The target is a GNAT family N-acetyltransferase from Pseudomonadota. The binding site runs across several of its β-strands and onto neighbouring loops and helices, and the binder is a 77-residue minibinder.

Target sequence: MTIGVRPATDADRPVLRALFLHARRVTFDWLPAEQFHPGDFDAQTRGERILVAEDEAGAVTGFVSVWEPDAFIHHLFVAQERQREGIGHALLCAAGWPREPLRLKCLVRNERALAFYRAHGFAEAGRGSTDDGEYVLLESGHV

Starting binder sequence: LDLEKLKQVSPEEFARRAAELKSLLEKKGVILKDSVIRSIFARRIAQSKDPKNVDIEEVASQLLDPLIGGGKGASNQ

Co-folded model of the target and the binder:
């Protein structure tokens, strides 16, 4: 199976809004589901570079959103039914890993994401907290 | 990194402004390694049309903004 990654278009936004809403409710299951809103995708990707993963049938299977001024992965989500197929890796590569240094914040309770990034050579570079909990800032090396 | 833009900021001014960025973040409970602070600031200088006048408050604000890169980290795979 070939994983295609391309820039997002306006036509992708309805499916990306739905993916983002559902993925965050499932991923952050210790937080109230009602704090995640249909409008969050547009609000939380404004000004960011968005790349989408699609399968051979053209279905959107995941996305990555990057705040380019600081090389920050703001979001990386794969559709729940398509996880463990290498899509997260493909999105990370399209965002510039490993050739470009990348940064992100990851809530400490998000153990699966921490494991994913650590397997890709990201290391703790800082810490902070939000109303939703403590996070680590992770940074990749570069070639 | 655009080394010519980085050279427009003296080592002393670079260190002073990096310390300002670190201080602004620490006031909000964000602790980063010094190397990360310097790397973030250097990248902003390299991207700037006016390297000597990169707005440290704006950089800090964007790092802290929950709607930009400062929101909760969001990944599954």
């Amino acid at each position: 199976m070939t994983i295609g990654v391309r820039p997002a278009t306006d036509a992708d936004r309805p499916v990306l809004r739905a993916l983002f809403l559902h993925a965050r409710r499932v991923t952050f299951d210790w937080l109230p589901a009602e704090q995640f809103h249909p409008g969050d995708f547009d609000a939380q990707t404004r000004g960011e570079r968005i790349l989408v993963a699609e399968d051979e049938a053209g279905a959107v299977t995941g996305f990555v959103s990057v705040w380019e001024p600081d090389a920050f992965i703001h979001h990386l989500f794969v559709a729940q039914e398509r996880q463990r197929e290498g899509i997260g890796h493909a999105l990370l590569c399209a965002a510039g890993w490993p050739r470009e240094p990348l940064r992100l914040k990851c809530l400490v309770r998000n153990e699966r994401a921490l494991a994913f990034y650590r397997a890709h050579g990201f290391a703790e570079a800082g810490r902070g907290s939000t109303d939703d909990g403590e996070y680590v800032l992770l940074e990749s090396g570069h070639v | 990194l655009d080394l010519e833009k980085l050279k427009q900021v003296s080592p002393e001014e670079f260190a002073r402004r990096a310390a300002e960025l670190k201080s602004l973040l620490e006031k909000k409970g964000v602790i980063l390694k010094d190397s990360v602070i310097r790397s973030i600031f250097a990248r902003r200088i390299a991207q700037s049309k006016d390297p000597k006048n990169v707005d440290i408050e704006e950089v800090a604000s964007q790092l802290l903004d929950p709607l930009i890169g400062g929101g909760k980290g969001a990944s599954n795979q």

At the outset, binder loop residues 31–33 pair with the target strand bearing Ala125 and Arg127. Binder helix 3 lies against target Pro69, Asp70 and Arg103, helix 4 meets target Trp67 and Phe72, and the C-terminal tail reaches target Phe77 and Phe116. All structures and effects come from computation, not from experiment. Each mutant is made from, and compared with, the best design so far, called the incumbent. Residues belong to the binder unless marked as the target's.

V36T with I68V is predicted to stabilize the complex with the target. In helix 3, Thr36 keeps valine's packing on target Ala125 and adds a hydrogen bond to target Glu139. In helix 4, Val68 still touches target Trp67 but loses a backbone hydrogen bond to target His74. A hydroxyl beside a carboxylate plausibly helps, although neither replacement is tested alone. Both are carried forward.

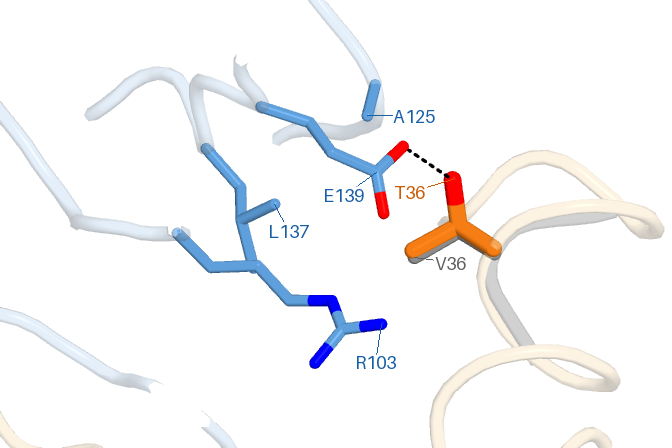
V36T beside target Ala125 and Glu139, with the old side chain gray, the new one orange and target residues blue. Throughout, dashed lines are the polar contacts of just the one model drawn; the text counts only contacts that most of the models share.

Introducing S39L and K72E brings a large decline in predicted binding, and the mutant cannot be placed reliably on the target. In the incumbent, Ser39 of helix 3 hydrogen-bonds to target Arg103, and Lys72 in the tail forms a salt bridge with target Asp132. Leucine lacks the hydroxyl and glutamate reverses the charge, so either could be responsible.

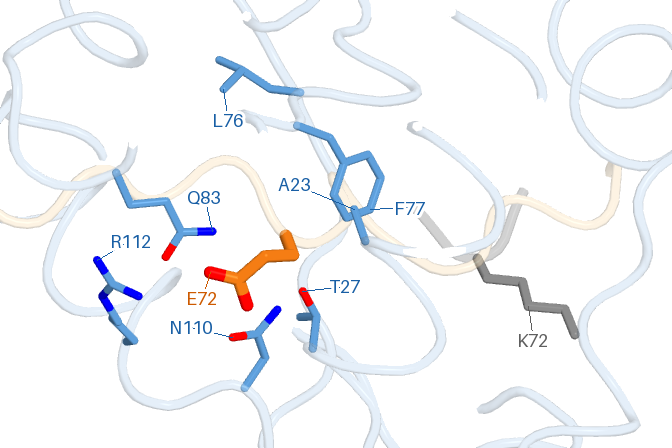
K72E, with the mutant laid onto the incumbent's pose and target Thr27, Phe77 and Arg112 drawn.

Consider L63F with A74L, which leaves modelled binding about where it was. Position 63 in helix 4 trades packing on target Phe72 for target Lys105 and Leu137. In the tail, Leu74 stays against target Phe28 but gives up alanine's contacts with target Phe77 and His74. The added bulk appears only to redistribute contacts, and the incumbent stays.

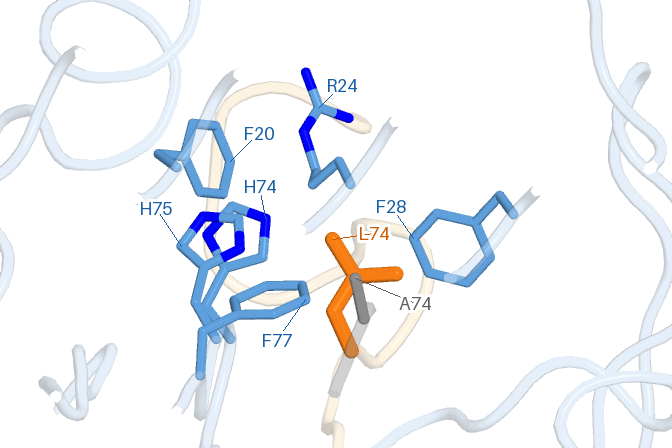
A74L among target Phe28, His74 and Phe77.

When K28R with T36V is set against the incumbent, the predicted advantage goes to the incumbent by a wide margin. Neither lysine nor arginine at position 28, in helix 2, makes a lasting target contact. Val36 retains target Ala125 but loses the hydrogen bond and packing with target Glu139. This supports a role for the threonine hydroxyl, though K28R may act indirectly.

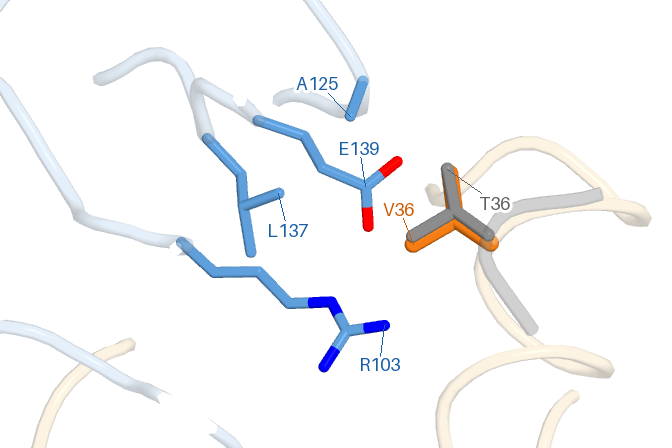
T36V near target Ala125, Leu137 and Glu139.

The expected effect of R44Y with G73D on affinity is strongly detrimental, and no dependable bound arrangement emerges. Arg44 in helix 3 rests on target Pro69 and forms a salt bridge with target Asp70, which tyrosine cannot reproduce. Gly73 in the tail only grazes target His74 and Lys105; aspartate might crowd this spot or restrict the backbone.

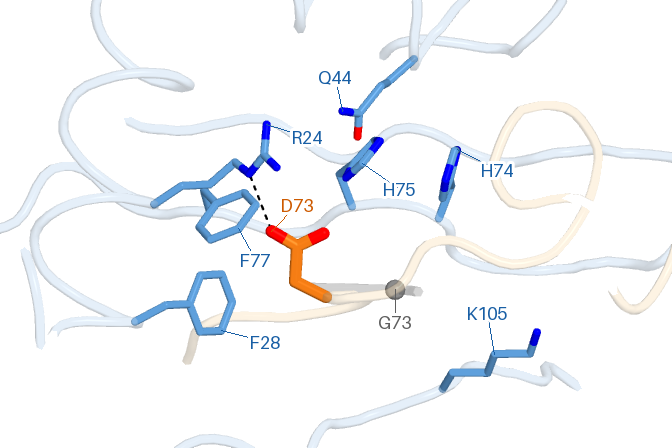
G73D with target Arg24, His74 and Lys105.

V30I with I31T greatly destabilizes the modelled complex. Loop position 30 merely brushes target Arg127 and Tyr135 with either side chain, and Thr31 keeps the main-chain hydrogen bond to target Arg127. These local contacts do not explain the result. Farther away, a few contacts form while others disappear, including the packing of Val68 on target Trp67, so the effect may be indirect.

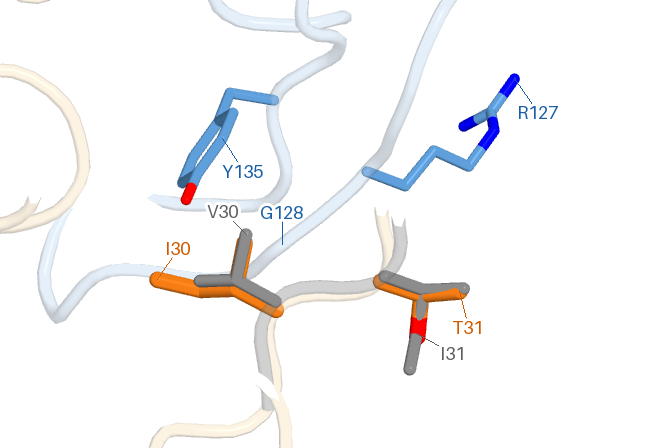
V30I and I31T alongside target Arg127, Gly128 and Tyr135.

Introduce G69W and N76V, and computed binding declines. Gly69, just after helix 4, has a backbone hydrogen bond to target Glu48, whereas Trp69 spreads over target Asp70, Phe72, Arg103 and Leu137. In the tail, Val76 forfeits asparagine's hydrogen bonds to target Thr27, Leu76 and Val78. That polar loss may outweigh anything the tryptophan adds.

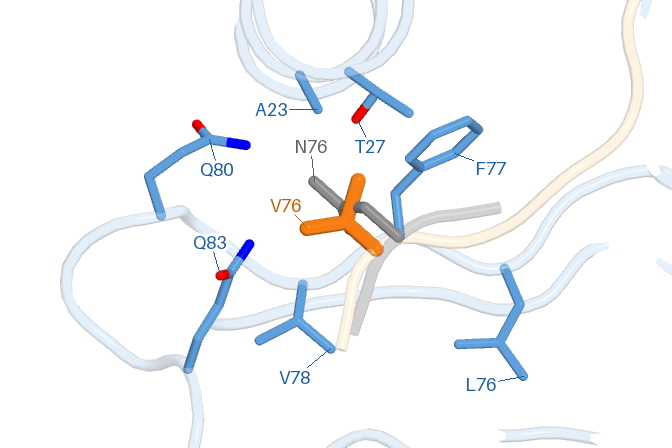
N76V beside target Thr27, Leu76 and Val78.

Consider L32Q with K33A, which worsens predicted binding steeply and leaves the binder's placement uncertain. In the incumbent's strand-pairing loop, Leu32 lies on target Gly126 and Leu137, while Lys33 packs against target Ala125 and hydrogen-bonds to the target backbone. Making one residue polar and shortening the other probably removes packing that supports the pairing.

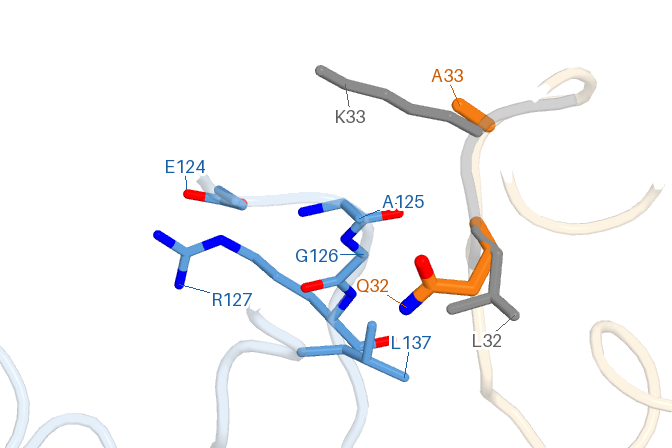
L32Q and K33A, with the mutant laid onto the incumbent's pose beside target Ala125, Gly126 and Leu137.

R43N with V68I, compared with the incumbent, is at a large disadvantage in modelled binding. Arg43 reaches from helix 3 to hydrogen-bond with the backbone of target Glu68 and Pro69, and lies along target residues 69–71. The shorter asparagine hardly reaches this loop. Ile68 holds no stable contact where valine met target Trp67, and the binder shifts on the target. Since isoleucine did touch that tryptophan in the starting design, loss of the arginine is the likelier cause, though it is not isolated.

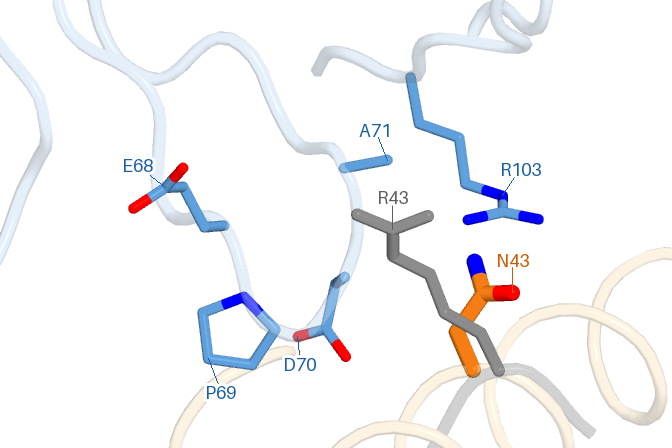
R43N facing target Glu68, Pro69, Asp70 and Ala71.

For I40K with Q47Y, the expected effect on affinity is severely detrimental, and the mutant finds no reliable binding position. Both sites are in helix 3, where Ile40 rests against target Arg103 and Gln47 against target Pro69. Lys40 would bring a positive charge next to that arginine, which suggests repulsion. The tyrosine ring may also fit poorly beside the target loop.

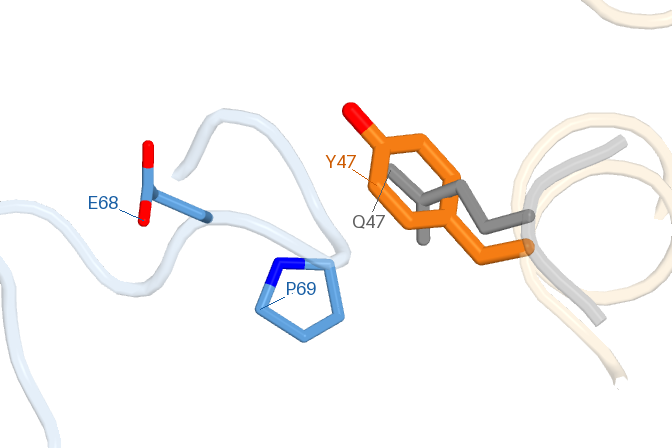
Q47Y next to target Glu68 and Pro69.

R43Q with N76L markedly destabilizes the predicted complex. Gln43 keeps the hydrogen bond to the backbone of target Pro69 and adds one to target Arg103, but loses the bond to target Glu68 and some packing. Leu76 makes only glancing contacts in place of asparagine's hydrogen bonds. Leucine is close to asparagine in size, so, as with valine at this position, the missing amide is a plausible cost.

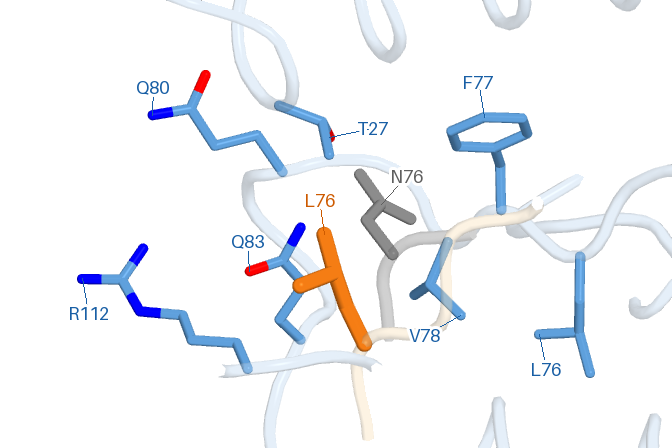
N76L among target Thr27, Phe77, Val78 and Gln83.

Introducing K33R and L63A gives a sharp drop in computed binding. Arg33 gains a salt bridge with target Glu139 but gives up the hydrogen bond to the backbone of target Glu124. Ala63 loses leucine's packing on target Phe72 and its backbone hydrogen bond to target Lys105. The new ion pair apparently cannot compensate, perhaps because helix 4 now offers less hydrophobic surface to the target.

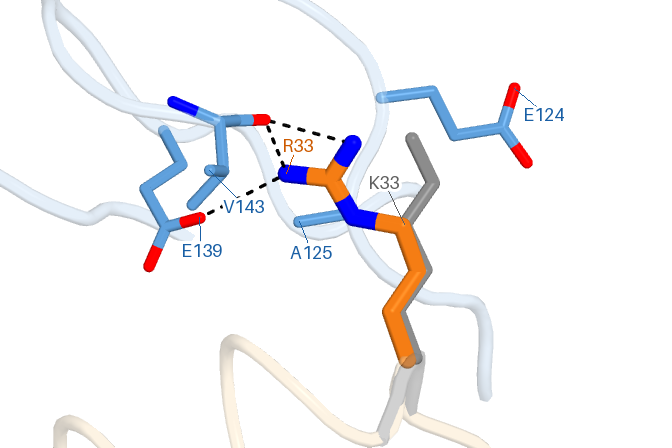
K33R with target Glu124, Ala125 and Glu139.

Consider Q47R with P66L, which improves predicted binding. Arg47 keeps the contact with target Pro69 and extends to target Glu68, although no salt bridge is seen. In helix 4, Pro66 only skims target His74, whereas Leu66 sits against target Trp67, Phe72 and His74. Neighbouring Leu67 also gains packing on target Phe72 and Tyr135 and a backbone hydrogen bond to target Lys105, while positions 63, 68 and 69 give up contacts. Leucine suits this aromatic patch, and removing proline may let the helix settle differently, but the two replacements are not separated. Both are carried forward in the new incumbent.

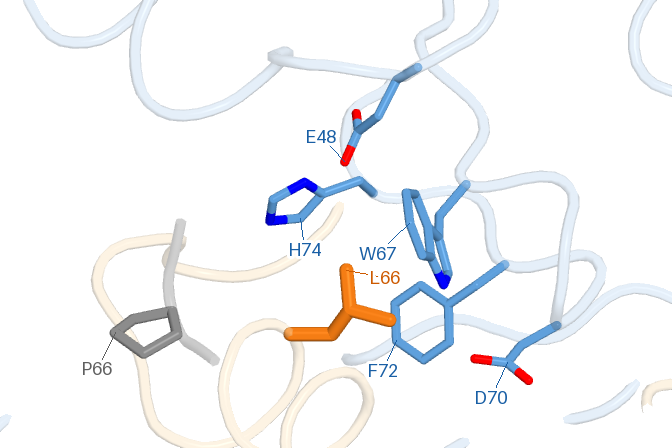
P66L, with the earlier binder laid onto the mutant's pose beside target Trp67, Phe72 and His74.

L32I with G69N against the incumbent is roughly a tie in modelled binding. Ile32 contacts target Leu137 as leucine does, and position 69 has no persistent target contact as either glycine or asparagine. Leu67 loses its packing on target Leu137 with little apparent cost. Position 32 seems to accept a similar aliphatic side chain, and the incumbent is retained.

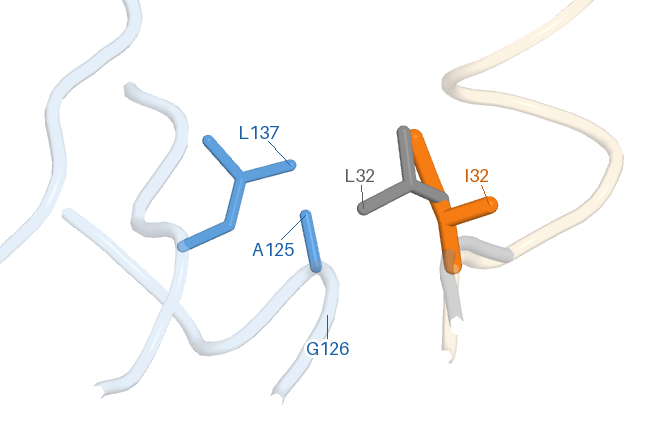
L32I near target Ala125, Gly126 and Leu137.

The predicted effect of R43Y with L67W on affinity is highly detrimental. Tyr43 lies along target residues 69–71 but makes neither of arginine's hydrogen bonds to the target backbone. Trp67 keeps most of leucine's contacts, apart from packing on target Lys105, while tail residues 75–77 lose hydrogen bonds. Packing alone may be insufficient at position 43, and the larger ring at position 67 may displace the tail.

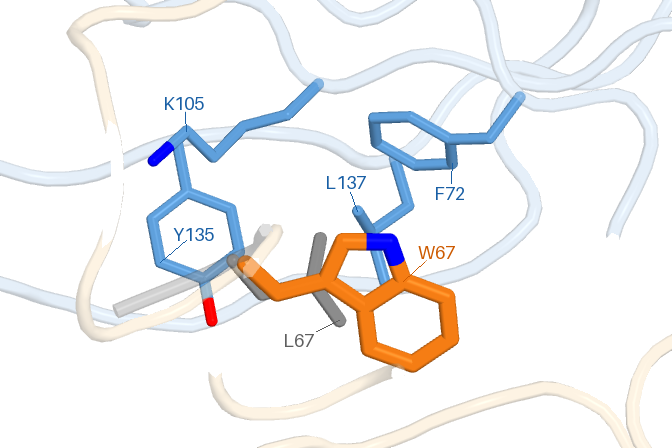
L67W among target Phe72, Lys105, Tyr135 and Leu137.

L32D with K33R destabilizes the computed complex. Asp32 makes only marginal contact with target Leu137, a nonpolar neighbour ill suited to a carboxylate. Arg33 still bonds to the backbone of target Glu124 but loses the main-chain pairing with target Ala125, and Thr36 moves its hydrogen bond from target Glu139 to the backbone of that alanine. Removing the hydrophobic side chain at position 32 plausibly loosens this edge of the interface.

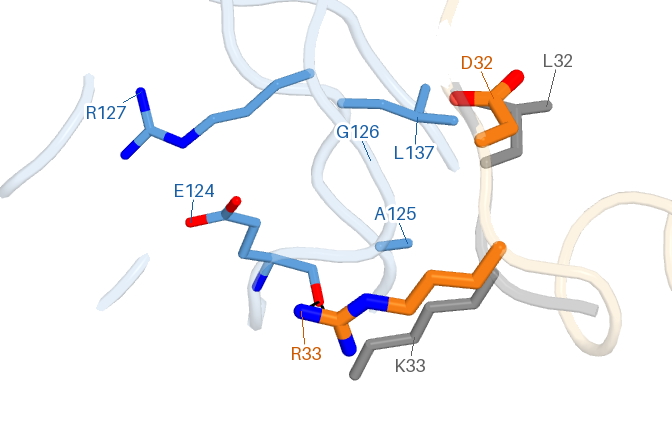
L32D and K33R along target residues Glu124 to Arg127 and Leu137.

Introduce I31L and K33M, and predicted binding shows no real shift. Leu31 keeps the main-chain hydrogen bond to target Arg127. Met33 preserves both pairing and packing with target Ala125, while losing the hydrogen bond to target Glu124. This suggests that the length of Lys33 matters more than its charge. Neither replacement is carried forward.

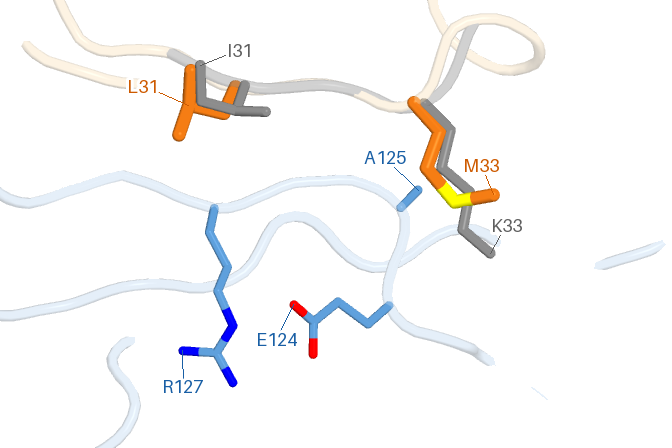
I31L and K33M beside target Glu124, Ala125 and Arg127.

The best design overall carries V36T, Q47R, P66L and I68V. It is predicted to bind far better than the starting design, and its interface is modelled with confidence.

Final binder sequence: LDLEKLKQVSPEEFARRAAELKSLLEKKGVILKDSTIRSIFARRIARSKDPKNVDIEEVASQLLDLLVGGGKGASNQ

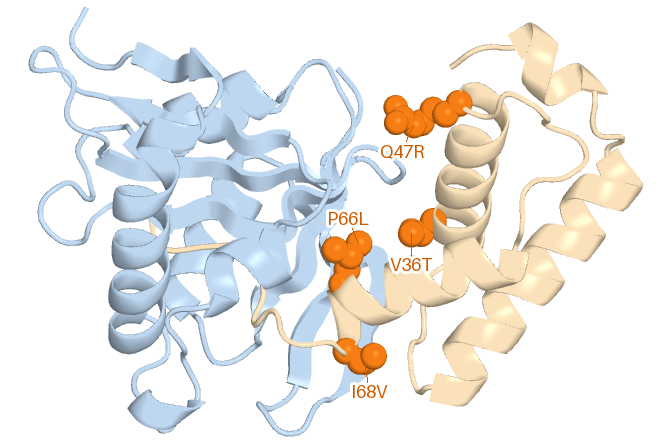
The whole final complex, with the target pale blue, the binder pale orange and the side chains that differ from the start shown as orange spheres.

The predictions favor a binder whose loop at positions 31–33 pairs backbone to backbone with target Ala125 and Arg127, supported by leucine or isoleucine at 32 and a long side chain such as lysine or methionine at 33. In helix 3, they favor hydroxyls at 36 and 39 for target Glu139 and Arg103, a nonpolar residue at 40, and arginines at 43, 44 and 47 along target residues 68–71. In helix 4, leucines at 63, 66 and 67 cover the largely aromatic surface around target Trp67, Phe72 and Tyr135. The tail contributes Lys72, paired with target Asp132, and the hydrogen bonds of Asn76.

Because every mutant carries two replacements, the preferences at single positions remain inferences. With that limit, the predictions argue against a polar or acidic residue at 32, alanine at 33 or 63, loss of the hydroxyl at 36 or 39, a positive charge at 40, acidic residues at 72 or 73, and aliphatic residues at 76. They also favor keeping Arg43 and Arg44, since every mutant lacking either fares far worse.